Researcher: The target is an ArsR family transcriptional regulator from unclassified Halobacteriales: MDVSEIGSALSNDTRLNLITILLEEGPKTGKEAHELFVQRHEERRRQSIHSALETLVDADLLSKSYDTNVGGIVYEVRNPRLLIDLEEMDVELGS

The starting binder is a nanobody, numbered sequentially rather than by an antibody scheme: DVQLQASGGGSVQAGGSLRLSCVASQNLSDFVLLGWYRQVPGSQRERVALIVLGRILYAGSVEGRFTISRDNAKNSIYLQMNNLKPEDSAVYYCRAIGDHDYWGQGTQVTVSS

Predicted starting complex, target first:
Amino acid sequence: MDVSEIGSALSNDTRLNLITILLEEGPKTGKEAHELFVQRHEERRRQSIHSALETLVDADLLSKSYDTNVGGIVYEVRNPRLLIDLEEMDVELGS
Amino acid sequence: DVQLQASGGGSVQAGGSLRLSCVASQNLSDFVLLGWYRQVPGSQRERVALIVLGRILYAGSVEGRFTISRDNAKNSIYLQMNNLKPEDSAVYYCRAIGDHDYWGQGTQVTVSS
């Protein structure tokens, strides 16, 4: 995990709100995350929420998987605890 | 293993104030989300106030009237509730999310008109 990518991903209110939703509610589809975001925060295009979720996946803050029961991609917080190694300039998953 | 003990509820007249406390059995730094939720019988629990990811979030219905805070030395979070309304009557639960999702047992707040 890249410290710079993690810092950038966490510096945006929309992405922080999405992480918060997934911490509170557990795994959600992009559609469900969008609906919860609009309900709790503000209007956003579904595509903007999708892009924000994918940015968080790319930064390894969320994971995604296909769920056959839902018939779609489900996002969830990968690990709520992170370790930052300033000597290596790296971020590892906490225990 | 984590225990959350909520207290400070009670009965108060509309316009009054109460302060809720929640004591955790371990350091608050172990949690990524700390907060207060409330539930009226027959309804789902709803968010009231959170400390999460370095931010404080409030439900719109309580913003400006309620204040969440924390005291790391006492392993405690608080909810200061001012200008209480009958609509605020509920059981209030504290929550902490870290390695697991933990809930306190709740404390009753009753606001009479």

Where does it sit?

Modeller: Against target helices. Binder Val32 in CDR1 meets target Leu23 and Pro80, while CDR2 covers target Leu16, Ile19 and Thr20. Binder Tyr37, Arg47 and Arg95 make polar contacts with target Glu24. All structures and outcomes here are computed, not measured.

Researcher: Does swapping binder valine 52 to isoleucine and isoleucine 97 to leucine improve binding?

Modeller: No, predicted binding is far worse. Val52 in CDR2 rests against target Thr20, and Ile97 in CDR3 grazes target Leu23. Though conservative, the swaps leave no reliable placement, and neither can be blamed alone.

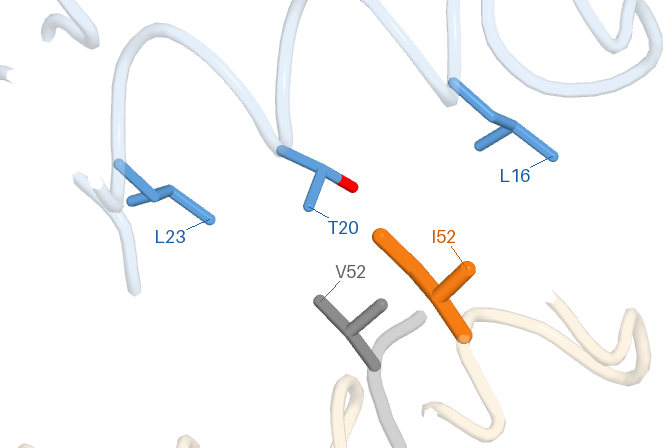
Valine 52 to isoleucine, with the old side chain gray, the new orange, and target Leu16, Thr20 and Leu23 blue. Throughout, dashed lines are the polar contacts of just the one model drawn; only those that persist from model to model count as bonds in the text.

Researcher: Do arginine 55 to lysine and leucine 57 to arginine affect binding?

Modeller: They seem to: modelled binding weakens sharply. In CDR2, Arg55 contacts target Leu16 and hydrogen-bonds to target Asn17, while Leu57 brushes target Thr20. The replacements' contacts are too uncertain to explain the loss.

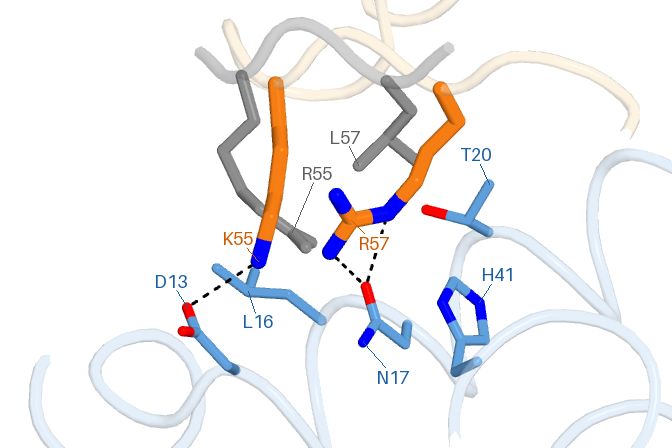
Arginine 55 to lysine and leucine 57 to arginine, with target Leu16, Asn17 and Thr20.

Researcher: Is binding better with leucine 28 to isoleucine and arginine 55 to valine?

Modeller: Yes, it is predicted to be better, making this the current lead. Position 28 in CDR1 has no stable contact either way. Val55 keeps target Leu16 but loses the hydrogen bond. The binder shifts, with Leu33 gaining target Leu23 and Val52 leaving target Thr20, so the benefit may come from repositioning.

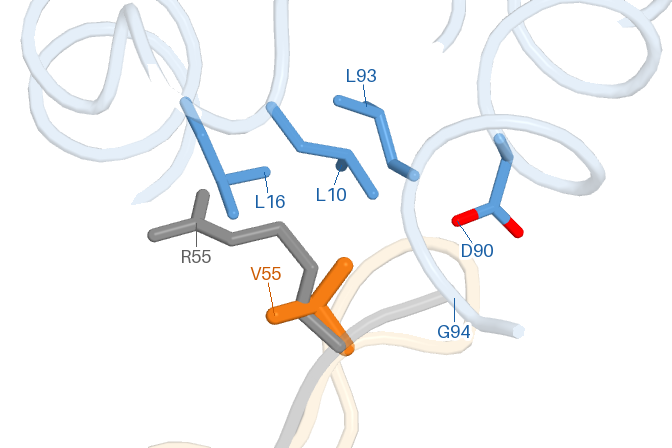
Arginine 55 to valine, with target Leu10 and Leu16, the old binder overlaid on the new pose.

Researcher: How does binding shift with leucine 53 to valine and valine 55 back to arginine?

Modeller: Steeply downward, in the prediction. In the current lead, Leu53 in CDR2 just reaches target Ile19 and Val55 meets target Leu16. This design has no dependable placement; perhaps valine is too short at 53.

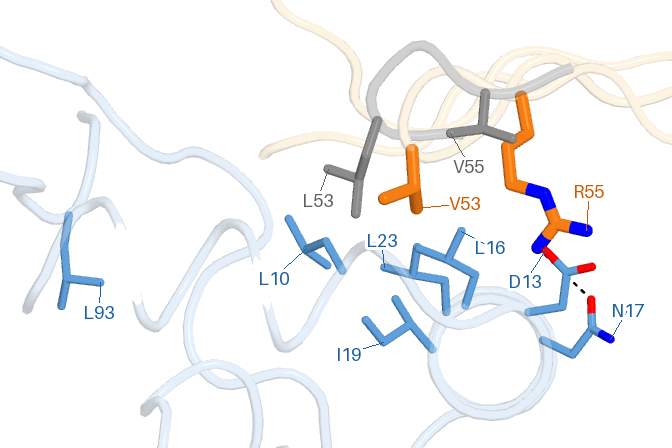
Leucine 53 to valine and valine 55 to arginine, with target Leu16 and Ile19.

Researcher: Imagine leucine 53 to methionine with arginine 95 to asparagine. How does affinity compare?

Modeller: Expected affinity is far lower, with the binder's position unresolved. Arg95 in CDR3 lies against target Glu24 and hydrogen-bonds to its backbone. Asparagine may not reach, though altering Leu53's light contact with target Ile19 could also matter.

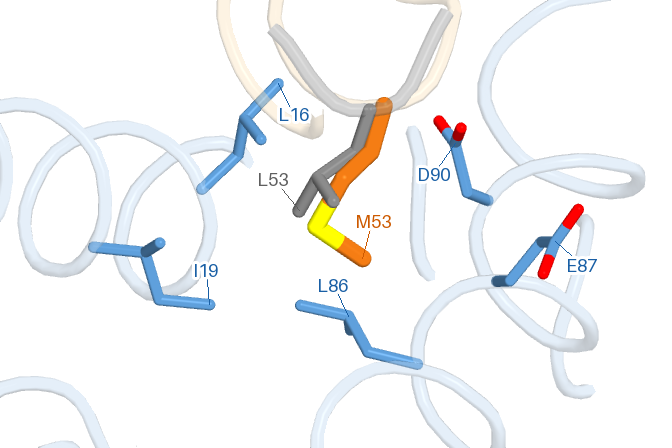
Leucine 53 to methionine, overlaid on the earlier pose, with target Leu16 and Ile19.

Researcher: Would glycine 54 to aspartate, valine 55 to isoleucine and isoleucine 97 to methionine improve the current lead?

Modeller: No, a large predicted setback. Beforehand, Gly54 has no stable partner, Val55 meets target Leu16 and Ile97 meets target Leu23. Afterwards, no trustworthy arrangement emerges to show which swap hurts.

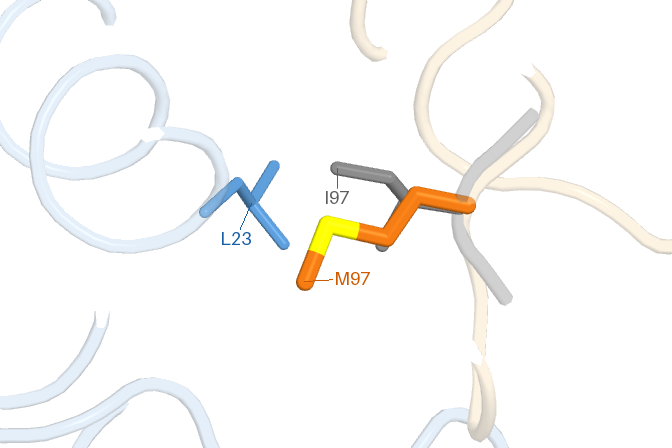
Isoleucine 97 to methionine, overlaid on the earlier pose, with target Leu23.

Researcher: Do valine 55 to arginine and aspartate 99 to glutamate help?

Modeller: Yes, computed binding goes up, and this becomes the current lead. Arg55 keeps target Leu16 and adds a hydrogen bond to target Leu10's backbone. In CDR3, Glu99 skims target Pro80, where aspartate had no lasting contact. Neither swap is isolated, but arginine's return suggests that Val53 was the earlier liability.

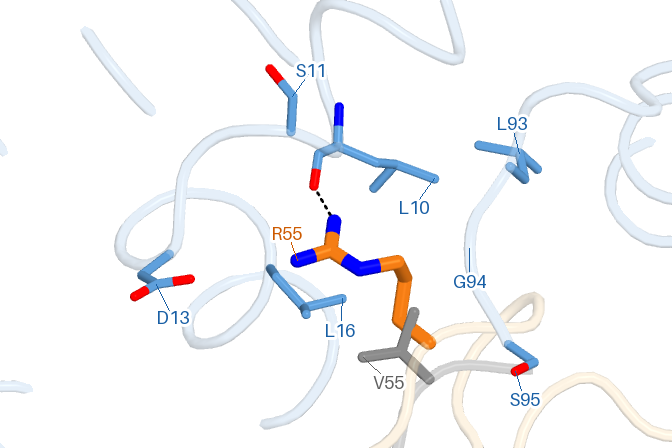
Valine 55 to arginine, with target Leu10 and Leu16.

Researcher: Tell me whether leucine 33 to arginine and glycine 54 to glutamine affect binding.

Modeller: Apparently so: predicted binding weakens greatly, leaving no clear placement. Leu33 sits against target Leu23, and Gly54's backbone now hydrogen-bonds to target Glu87. A charge may suit that hydrophobic contact poorly, or glutamine may distort the loop.

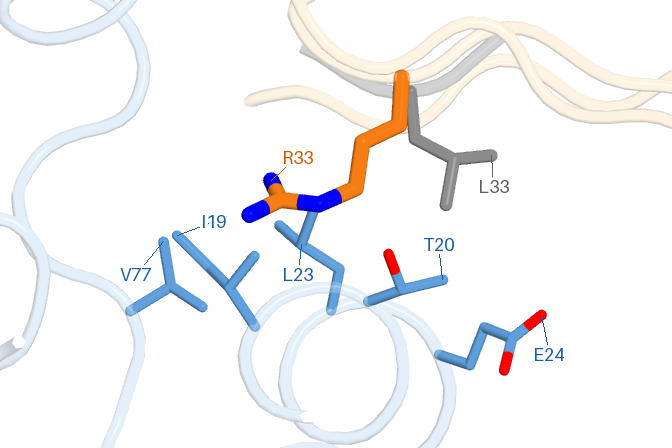
Leucine 33 to arginine, overlaid on the earlier pose, with target Leu23 and Glu24.

Researcher: Is binding better with valine 32 to proline and leucine 57 to tyrosine?

Modeller: No, it is modelled as far worse. Val32 nestles among target Leu23, Pro80 and Ile84, and Leu57 covers target Leu16 and Thr20. The new contacts are uncertain, but proline could bend CDR1, or tyrosine crowd the helix.

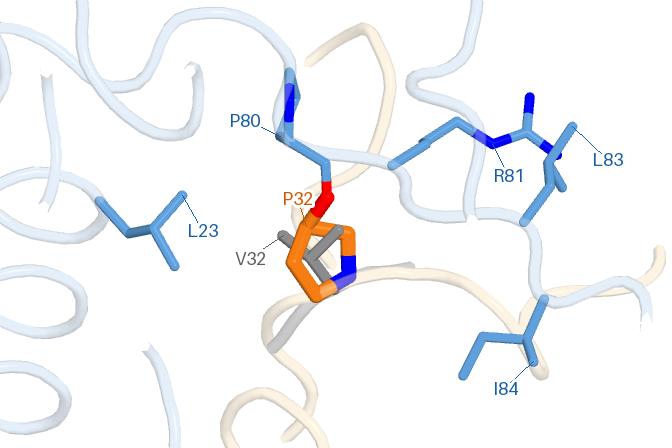
Valine 32 to proline, with target Leu23, Pro80 and Ile84.

Researcher: Does binding shift with aspartate 30 to leucine and leucine 57 to methionine?

Modeller: Predicted binding hardly shifts, so the current lead stays. Position 30 trades a salt bridge with target Arg81 for a glancing contact with target Ile84. Flexible, nonpolar Met57 retains target Leu16 and Thr20. Binder Arg47 gains a hydrogen bond to target His41, while Gly54 loses its bond to target Glu87.

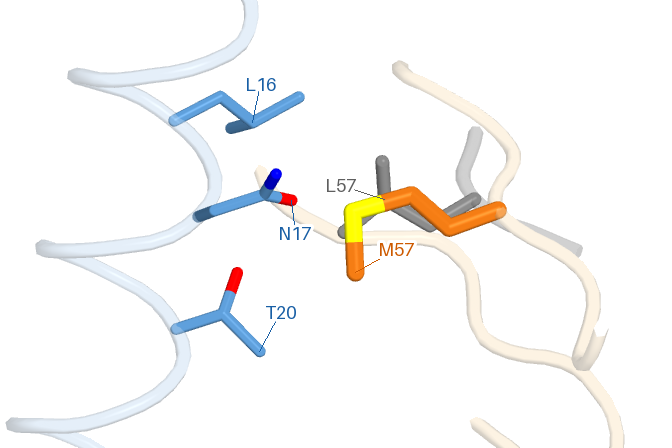
Leucine 57 to methionine, with target Leu16, Asn17 and Thr20.

Researcher: Imagine leucine 33 to isoleucine, valine 52 to leucine and glutamate 99 to arginine. How does affinity compare?

Modeller: Computed affinity is much lower. The original residues touch target Leu23, Leu16 and, faintly, Pro80, respectively. This design cannot be placed reliably, so altered shape and reversed charge both remain possible causes.

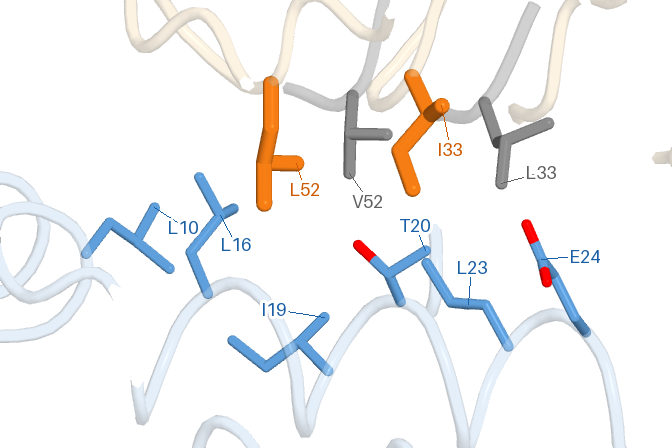
Valine 52 to leucine and leucine 33 to isoleucine, with target Leu16 and Leu23.

Researcher: Would valine 52 to tyrosine, isoleucine 56 to phenylalanine and leucine 57 to glutamate be an improvement?

Modeller: No, a major predicted setback, without a credible pose. Val52 and Leu57 both cover target Leu16, while Ile56 has no consistent contact. Bulk at 52 or charge at 57 may disrupt that hydrophobic patch.

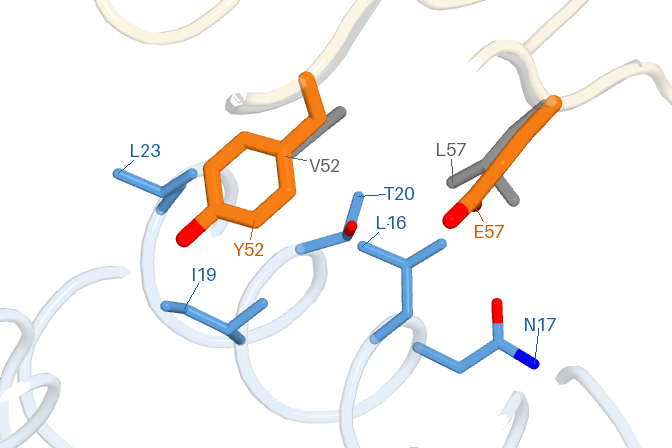
Valine 52 to tyrosine and leucine 57 to glutamate, overlaid on the earlier pose, with target Leu16 and Thr20.

Researcher: Do valine 32 to leucine, leucine 53 to phenylalanine and arginine 55 to histidine help?

Modeller: Yes, modelled binding rises, and this becomes the current lead. Leu32 keeps valine's partners and adds target Leu83. Phe53 retains target Leu10 and Leu83 and adds Ile19, Leu61 and Glu87. His55 lies against target Leu10 and Leu16, without arginine's hydrogen bond.

Elsewhere, binder Arg47 and Glu99 settle against target Thr20 and Arg81, respectively, although Gly54 loses its hydrogen bond and Asp30 nears the like-charged target Glu88. Fuller hydrophobic packing plausibly outweighs those costs, but no single swap can take credit.

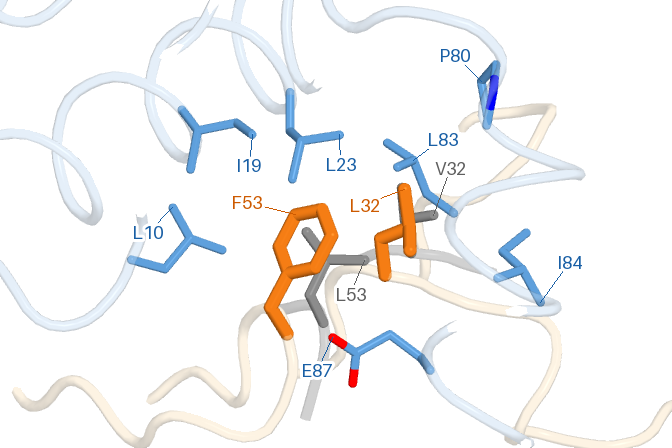
Leucine 53 to phenylalanine and valine 32 to leucine, with target Leu10, Ile19, Leu23 and Leu83.

Researcher: Do aspartate 30 to glutamate and isoleucine 97 to valine affect binding?

Modeller: They seem to: expected binding falls sharply. The binder shifts, Glu30 lacks aspartate's salt bridge to target Arg81, and Arg47 leaves target Thr20. Val97 still meets target Leu23. The Leu30 design gave up that bridge without evident cost, so its loss alone may not explain this.

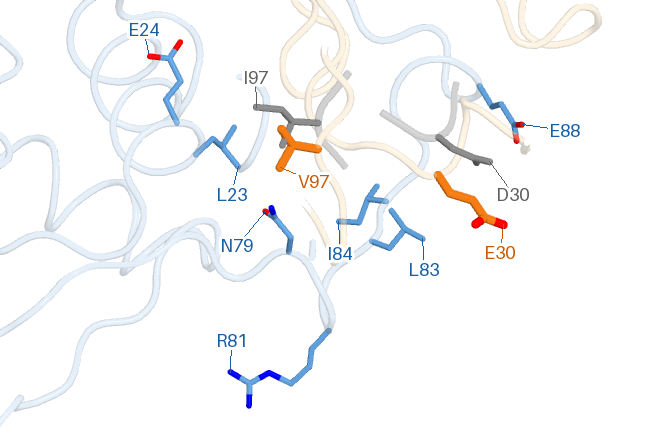
Aspartate 30 to glutamate and isoleucine 97 to valine, with target Leu23, Arg81 and Glu88.

Researcher: Is binding better with serine 29 to leucine and phenylalanine 31 to tyrosine?

Modeller: No, about the same in the prediction, so neither is kept. Leu29 loses serine's hydrogen bond to target Glu88, only brushing it and Ile84. Either ring at 31 grazes target Ile84. These CDR1 positions look peripheral.

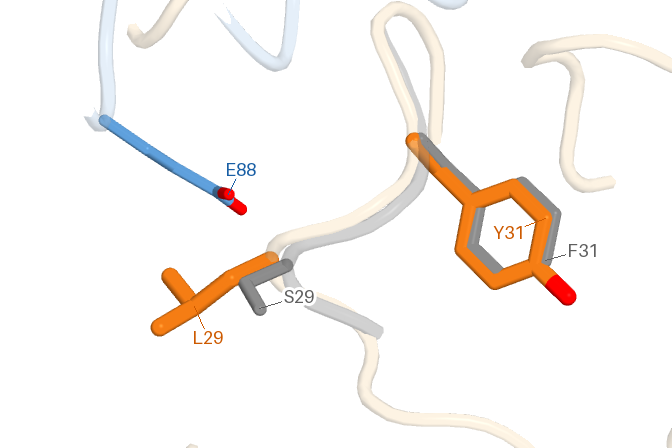
Serine 29 to leucine and phenylalanine 31 to tyrosine, with target Glu88.

Researcher: How does binding shift with glycine 54 to aspartate and glutamate 99 to glutamine?

Modeller: Computed binding stays about level, and the current lead stands. Position 54, previously without a stable partner, puts negative charge near target Glu87. Gln99 loses glutamate's salt bridge to target Arg81, merely skimming it and Pro80. Both look unfavorable, so the contacts don't explain the tolerance.

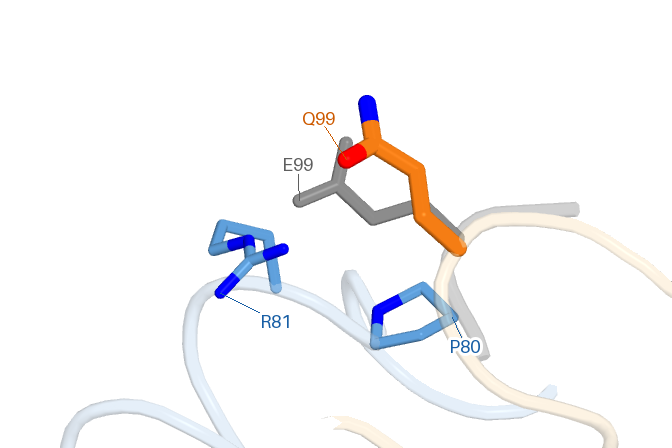
Glutamate 99 to glutamine, with target Pro80 and Arg81.

Researcher: Which design is best overall?

Modeller: The one carrying Ile28, Leu32, Phe53, His55 and Glu99, which has a confidently modelled interface and is predicted to bind far better than the start: DVQLQASGGGSVQAGGSLRLSCVASQNISDFLLLGWYRQVPGSQRERVALIVFGHILYAGSVEGRFTISRDNAKNSIYLQMNNLKPEDSAVYYCRAIGEHDYWGQGTQVTVSS

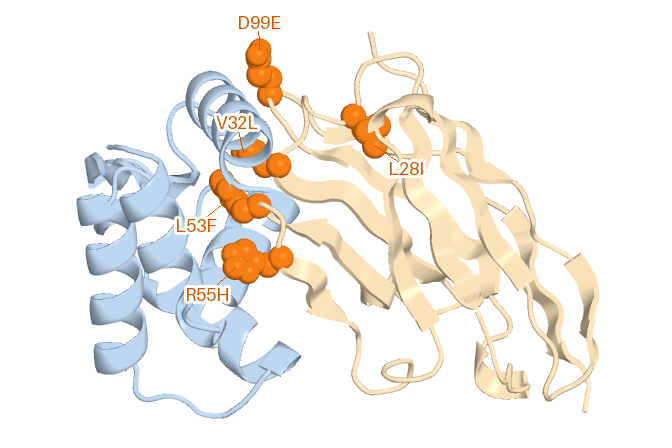
The final complex, target pale blue and binder pale orange, with side chains that differ from the start as orange spheres.

Researcher: What does this target want from a binder?

Modeller: The predictions favor closely fitted hydrophobic side chains: binder Leu32, Leu33 and Ile97 around target Leu23, an aromatic Phe53 among target Leu10, Ile19, Leu61 and Leu83, and Val52 with leucine or methionine at 57 over target Leu16. Binder position 55 accepts valine, arginine or histidine, depending on context. Binder Tyr37, Arg47 and Arg95 supply hydrogen bonds and positive charge to target Glu24, while the salt bridges from binder 30 and 99 to target Arg81 each appear dispensable in some designs.

The predictions disfavor designs with charge at binder 33 or 57, larger residues at 52, proline at 32, valine at 53 or a shortened 95, and every design replacing Ile97 fares badly. Those swaps all come with others, so each warning is an inference.